The starting design is a 91-residue helical minibinder set against a hydrogenase maturation protease from Clostridia. A structure prediction model supplies every pose here and judges every effect on binding, so none of it is measured.

Target sequence: MNKKVIAIGNRFMQDDGIALVVGKRIRELMVEKGVDVIISEADMNSCIEDIQPGDEVYVMDSTYYGILPGSITFSSLKSKKDKKYIASSMNGFKLMNTLMLYKKRLKVFFIGIEIASIEMKEGISKTLASKMDDICNHIIKLIL

Starting binder sequence: METRIERQFRKLFDVAKEFLEELRENGGEELIEKFKNADYSDPEEVMELLEELFDLKEEKNLDEEKFQAFESLVKAGGSAERVKREALEEF

The predicted pose of the binder on its target:
Amino acid sequence: MNKKVIAIGNRFMQDDGIALVVGKRIRELMVEKGVDVIISEADMNSCIEDIQPGDEVYVMDSTYYGILPGSITFSSLKSKKDKKYIASSMNGFKLMNTLMLYKKRLKVFFIGIEIASIEMKEGISKTLASKMDDICNHIIKLIL
Amino acid sequence: METRIERQFRKLFDVAKEFLEELRENGGEELIEKFKNADYSDPEEVMELLEELFDLKEEKNLDEEKFQAFESLVKAGGSAERVKREALEEF
């Protein structure tokens, strides 16, 4: 069974694109270690086609909790309490529900990256960019 | 006193207001009332409302940028939750 990372976000809303940036940055190492990385800006259907029974799936997205920018949230989707940590975008929510309902043999985890800035503007904030190495290293350790 | 992130969410509220007006004009008044009365400590309730909203946005071809501004506002938490509540009460 395989590990997969699904990075979800919107690159046109500043730090709402942080998971996409992280996914792209860690992809080479992840692939080297046998972990697939799927970057999803809008189309959930392409993400679902590659998921197989028995996979470990890490859904990576931005969070808006009002905590320290760049903070990493990590949770397992075993209970209703854990679901509140994955509701960061409509596409992400629909994907998580599909994975939970139709693929009982999956292990699904959420990785949340707290925003520093949110504007209708392409590109992550300088705050998150300055923390990029720490964010990526933390997430690599969670997956590998 | 407002933090930087709270001020950014207030700017998004101006765009979100335009979305709410577009939504009201397209048969979304009941859904607006649901968002105003939702329990924002219950993420499943909020996400079900967002799913209902997404379906209506697609059906009526509502503005994508305005929708995204509203979606970001709805998901705001922590210290930014006050901005969200004030915005929804104002509309």

Binder helix 1 lies along the target's S117–M120 loop, with F9 and L12 against target I118. Helix 3 covers target M90 and F93 and forms salt bridges to target K83 and K94. Helix 4 puts K75 beside target Y64, S88 and S89. All edits are in the binder, and the starting design serves as the current lead at the outset.

Trial 1, M47D with L50I, is predicted to leave binding about the same, so neither edit is kept. D47 trades methionine's contacts with target A87, M90 and F93 for a salt bridge to target K94, while position 50 loses target M90. The pose shifts, bringing binder R4 to target E114 but costing Q8 hydrogen bonds. Gains and losses may cancel.

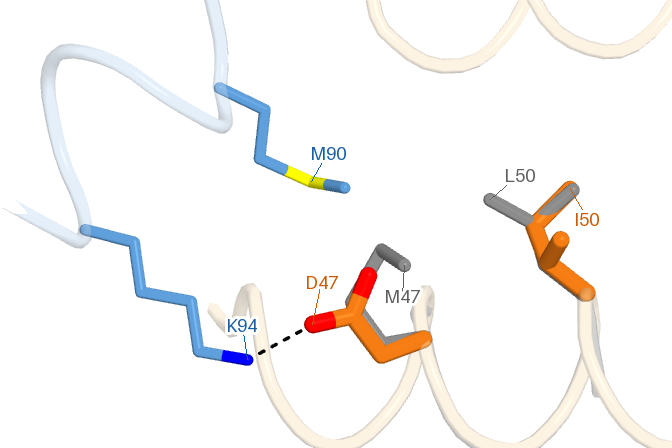
M47D and L50I near target M90 and K94, with the old binder overlaid on the new pose (old side chains gray, new ones orange, target residues blue). These views use one predicted model apiece and draw its polar contacts as dashes; the text follows the consensus of the predictions, so the two can differ.

Trial 2 makes L12H and P43S, which are predicted to strengthen binding and enter the current lead. Leucine lay against target M13, I118 and M120; histidine stays against I118, reaches E119 and adds a hydrogen bond to the I118 backbone, plausibly suiting an exposed loop. Position 43 moves from target K84 to M90. The pose shifts, and binder R4 engages target I67, P69 and E114, though it did so in trial 1 without net benefit.

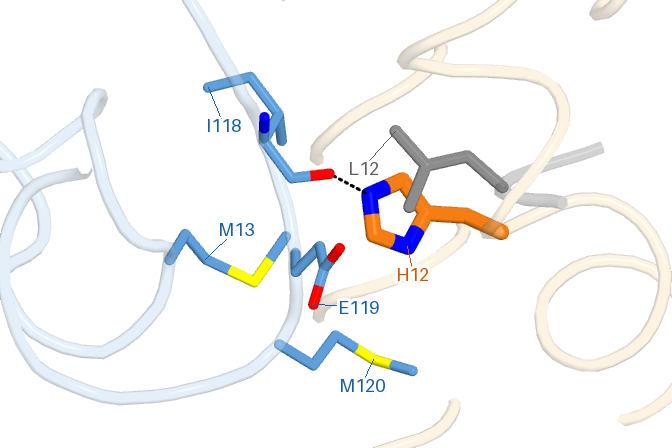
L12H beside target M13, I118, E119 and M120.

In trial 3, E71Y and K75R are predicted to strengthen binding, and both are carried forward. E71 had no stable partner, whereas tyrosine rests on target S88 and S89 and hydrogen-bonds to the A87 backbone. K75 only grazed the target in the previous pose. Arginine forms salt bridges with target D16 and D61 and hydrogen bonds with S62, Y64, I86 and A87. Its broad, charged guanidinium group seems well matched to this acidic, backbone-lined site, although the pose also shifts.

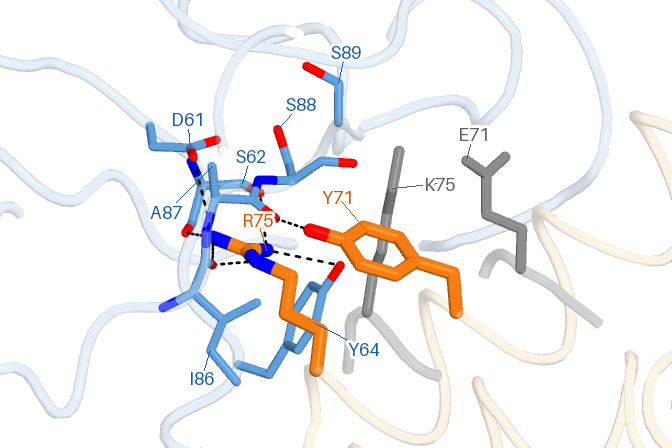
K75R and E71Y among target D61, S62, Y64 and I86–S89.

Trial 4 pairs Q8A with E65D, and predicted binding is essentially unchanged, so the current lead stays. A8 gives up hydrogen bonds to target S117 and I118, and the shorter D65 only brushes target M120. Those contacts appear dispensable.

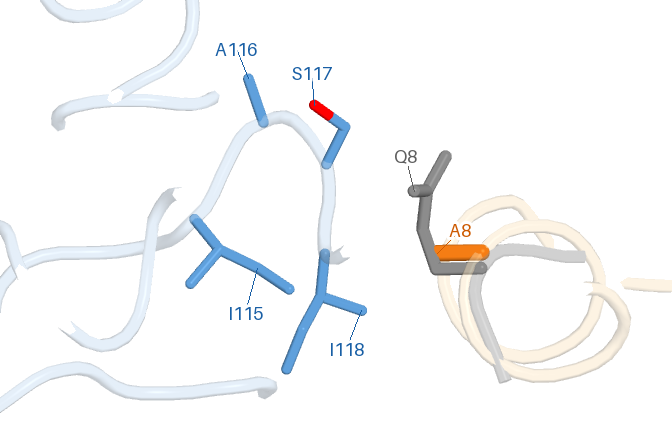
Q8A next to target I115–I118.

L50E and K57L, in trial 5, are predicted to weaken binding greatly and are dropped. L50 sat against target I86 and F93; glutamate keeps only I86 and brings charge to a hydrophobic patch, a likely penalty. Position 57 loses target M90, and the salt bridge from binder E58 to target K94 also goes.

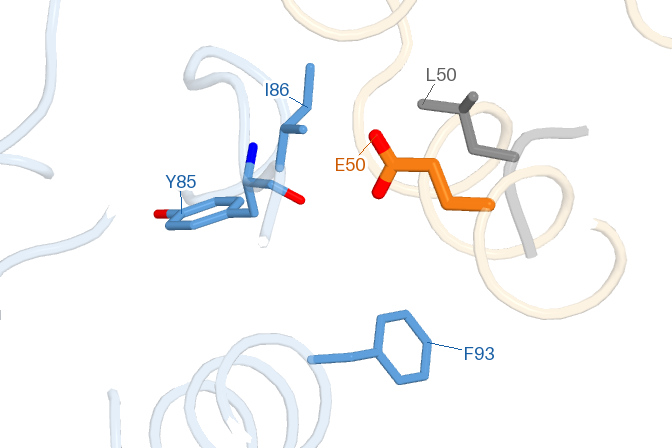
L50E near target Y85, I86 and F93.

Trial 6 brings F9Y and E44G, predicted to weaken binding sharply, and is set aside. Y9 meets target Y64 and I118 just as phenylalanine did, and E44 had little contact to lose. Binder A76 leaves target Y64, but the contacts hardly explain the drop. A crowded hydroxyl or a glycine-loosened helix could contribute.

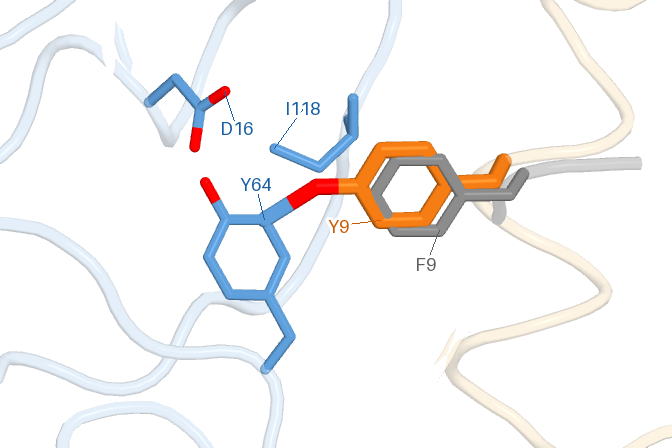
F9Y with target D16, Y64 and I118.

With H12R and A76D, trial 7 is predicted to weaken binding substantially and is not adopted. R12 retains target M13 and I118 but loses E119, M120 and the backbone hydrogen bond. D76 still meets target Y64, now putting a charge beside its ring. Binder R4 also loses target I67, P69 and E114.

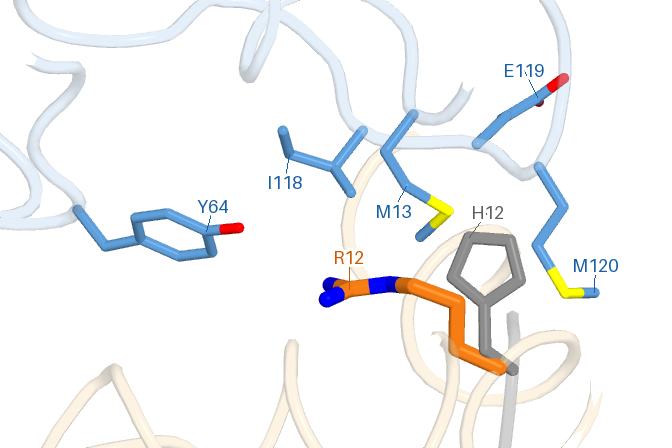
H12R among target M13, Y64 and I118–M120.

Trial 8, Y71E plus S72L, is predicted to weaken binding, and the current lead stands. Restoring glutamate removes the ring from target S88 and S89, along with the bond to the A87 backbone. L72 reaches target I118, which serine did not, while binder H12 and V15 lose target M120. This suggests the tyrosine is useful, though leucine may share the blame.

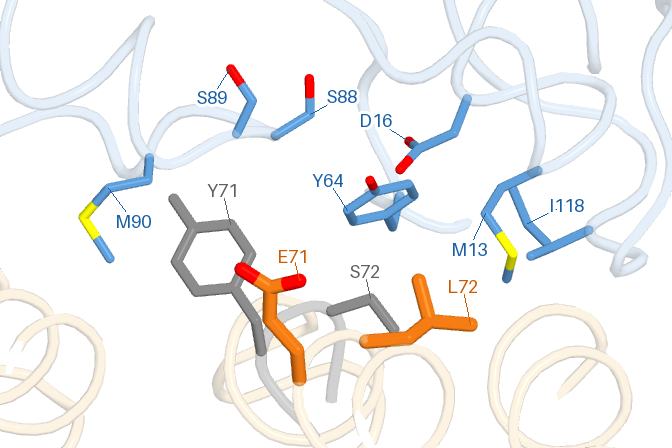
Y71E and S72L with target M13, Y64, S88, S89 and I118.

E65G and S79T make little predicted difference to binding in trial 9 and are not retained. Position 65 again all but leaves target M120. T79 preserves serine's hydrogen bond to the target Y64 backbone and leans on Y65 instead of Y64, so either small hydroxyl side chain seems to serve.

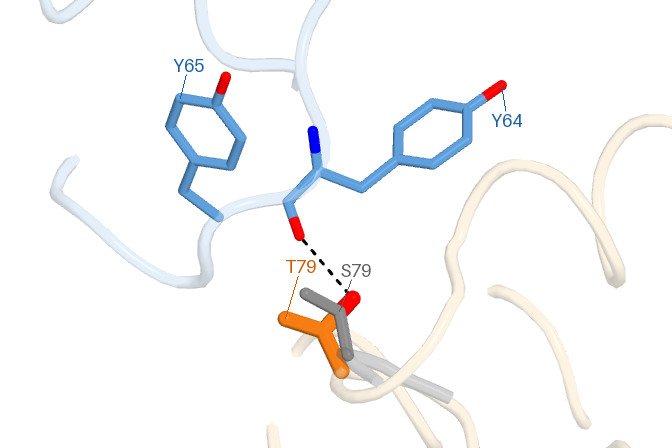
S79T beside target Y64 and Y65.

Trial 10 combines I5V and R75F, which are predicted to weaken binding severely and are discarded. Phenylalanine can supply none of arginine's salt bridges or side-chain hydrogen bonds and merely skims target I86, probably the main cost. The smaller V5 keeps target Y64 but loses G66 and I115.

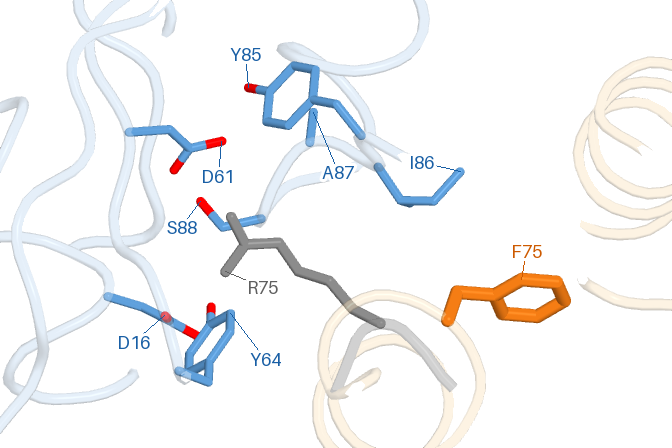
R75F near target D16, D61, Y64 and Y85–S88.

In trial 11, I5G with F54W is predicted to weaken binding greatly, and the pair is rejected. The model cannot place this binder reliably, so its new contacts are unknown. Glycine removes the side chain that met target Y64, G66 and I115, while tryptophan may be too large where F54 met target M90 and F93.

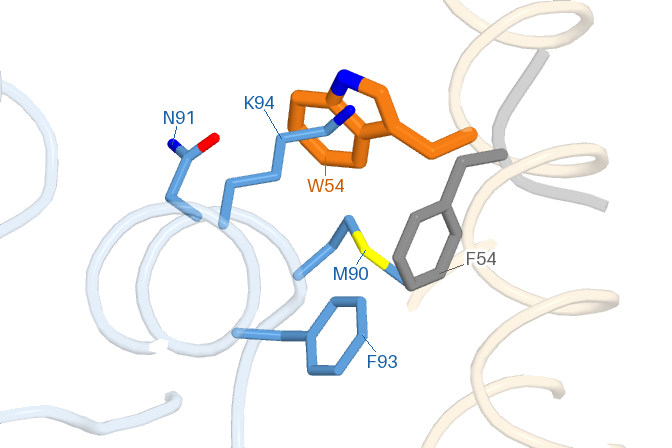
F54W with target M90, N91, F93 and K94.

R4G and K11E, the edits of trial 12, are predicted to weaken binding heavily and go no further. G4 loses arginine's salt bridge to target E114, its contact with P69 and its hydrogen bonds to the I67, I115 and A116 backbone. E11 loses lysine's salt bridge to target E119. Helix 1 probably benefits from positive charge facing this acidic stretch.

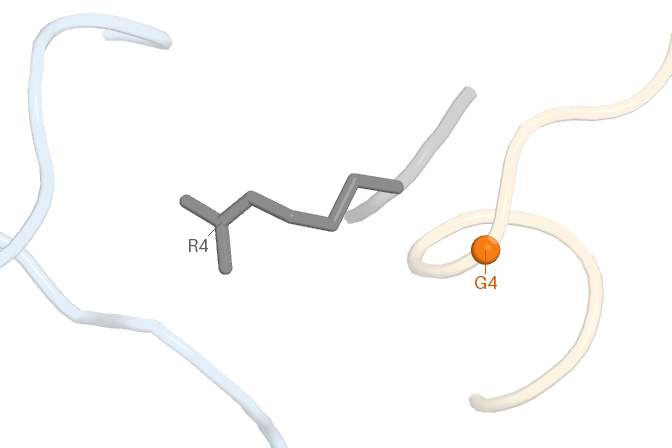
R4G, with the old binder overlaid on the new pose and no target residue close enough to draw.

Trial 13 introduces R4F and A76V; they are predicted to weaken binding greatly and are left out. F4 touches only target A116, suggesting that bulk cannot replace arginine's charge and hydrogen-bond donors. V76 keeps alanine's contact with target Y64, while binder L50 loses target I86 and F93.

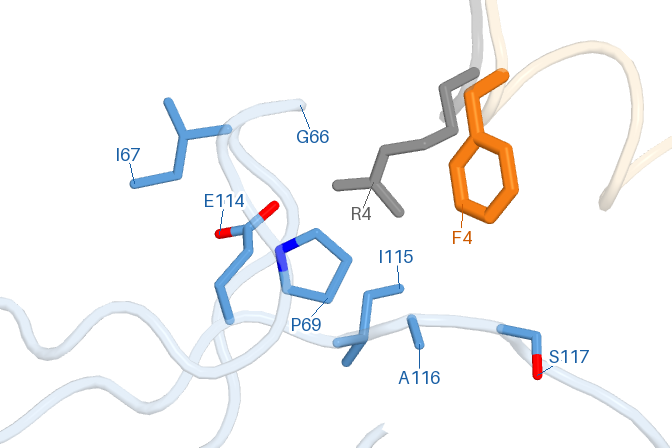
R4F among target G66, I67, P69 and E114–S117.

For trial 14, I5L and Q8K are predicted to weaken binding by a wide margin, leaving the current lead in place. L5 holds target Y64 but not G66 or I115, and K8 loses glutamine's hydrogen bonds to target S117 and I118. Binder R4 loses target E114 too. Since alanine was tolerated at position 8, the likelier causes are leucine's different branching or lysine's length and charge.

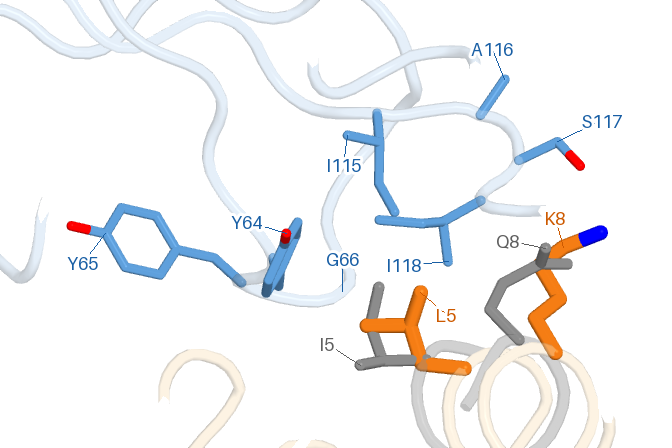
I5L and Q8K with target Y64–G66 and I115–I118.

Trial 15, L50W with F67Y, is predicted to weaken binding strongly and is not kept. W50 retains target F93 but exchanges I86 for M90, and the added hydroxyl at position 67 comes with a looser contact to target M90. Binder E51 loses its hydrogen bond to target N97. The larger side chains may disturb the fit of this patch.

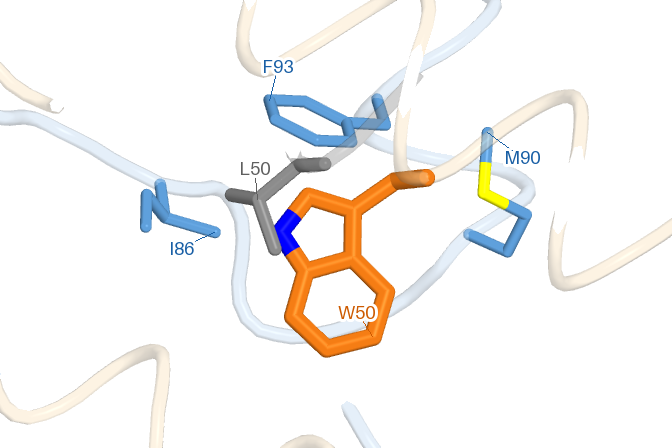
L50W against target I86, M90 and F93.

I5W and A76N are predicted to weaken binding greatly in trial 16, and both are dropped. Each still touches target Y64, but W5 misses target G66 and I115, as valine and leucine did. Isoleucine's particular shape may matter here, although the larger, polar N76 could also interfere.

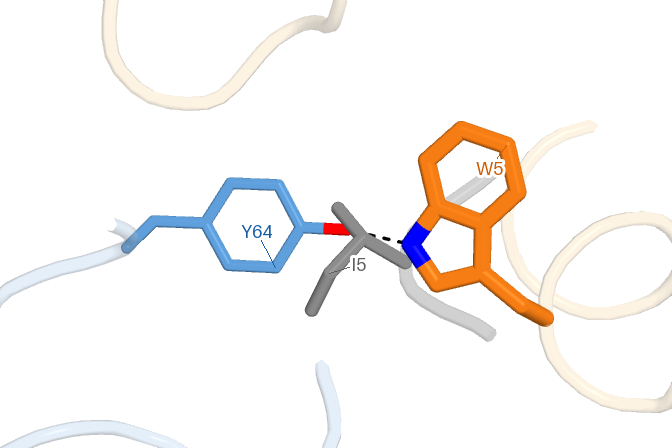
I5W near target Y64, with the old binder overlaid on the new pose.

Trial 17 tests R4V and F9W, predicted to weaken binding steeply, so the current lead remains. V4 loses arginine's polar network and just grazes target A116. Despite its size, W9 makes only faint contact with target Y64 and I118, where phenylalanine sat snugly. Both edits plausibly unsettle helix 1.

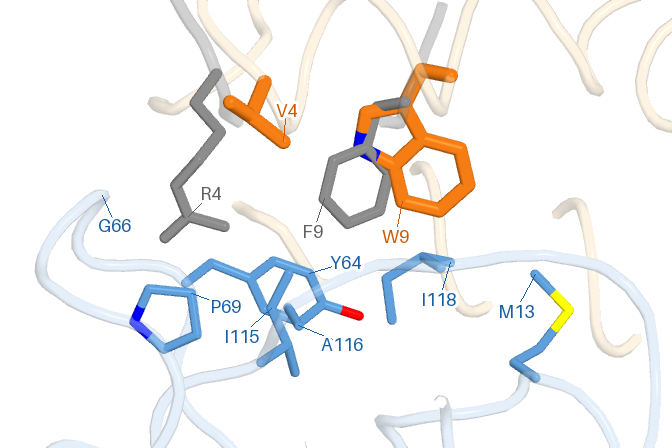
R4V and F9W with target Y64, P69, A116 and I118.

In trial 18, Q8A and R75E are predicted to weaken binding greatly and are rejected. A8 again loses its hydrogen bonds, which seemed harmless in trial 4, so R75E is the likely cause. Glutamate still hydrogen-bonds to target Y64, but forfeits the salt bridges and sets negative charge near target D16.

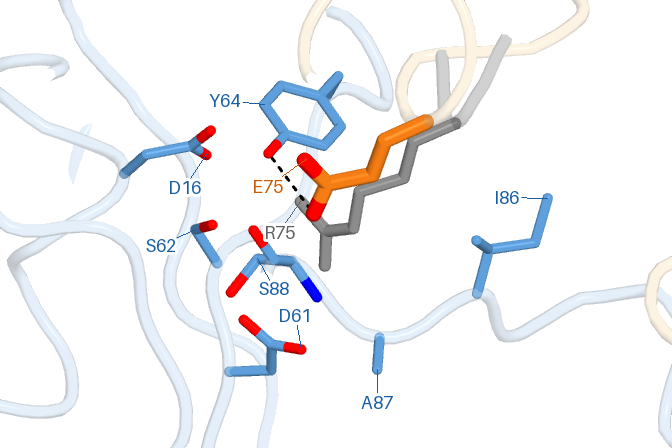
R75E among target D16, D61, S62, Y64 and I86–S88.

Trial 19 makes F13K and V15T, which are predicted to strengthen binding and join the current lead. Position 13 has no stable target contact before or after, T15 meets target M120 as valine did, and binder Q8 loses its hydrogen bond to target S117. The contacts do not account for this gain.

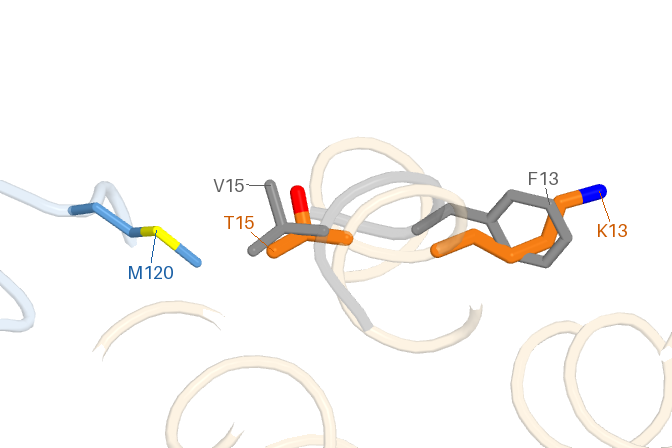
V15T and F13K, with target M120.

The best design overall carries L12H, F13K, V15T, P43S, E71Y and K75R. It has a confidently modelled interface and is predicted to bind far more strongly than the start.

Final binder sequence: METRIERQFRKHKDTAKEFLEELRENGGEELIEKFKNADYSDSEEVMELLEELFDLKEEKNLDEEKFQAFYSLVRAGGSAERVKREALEEF

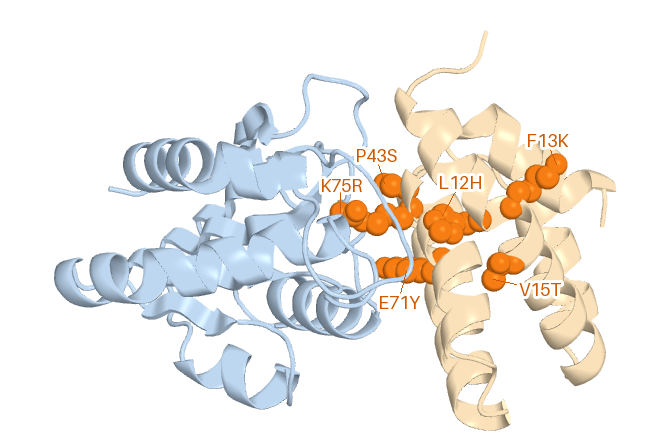
The final complex, with the target pale blue, the binder pale orange and side chains that differ from the start as orange spheres.

Because edits come in pairs, preferences at single positions are inferences. The predictions most clearly favor arginines at binder position 75, facing target D16 and D61, and position 4, facing target E114; each also donates hydrogen bonds to nearby backbone. They favor an aromatic hydrogen-bond donor at 71 along target I86–S89, histidine at 12 against the I118 backbone, and probably lysine at 11 opposite target E119.

The hydrophobic contacts appear to need a close fit: binder I5, F9 and A76 around target Y64, and L50 and F54 on the patch formed by target I86, M90 and F93. Position 65 tolerates smaller residues, 8 accepts alanine, and 79 takes serine or threonine. The predictions argue against replacing either arginine with a nonpolar residue, placing an acid near target D16, and enlarging or charging the side chains that meet target Y64 and F93 through hydrophobic contact.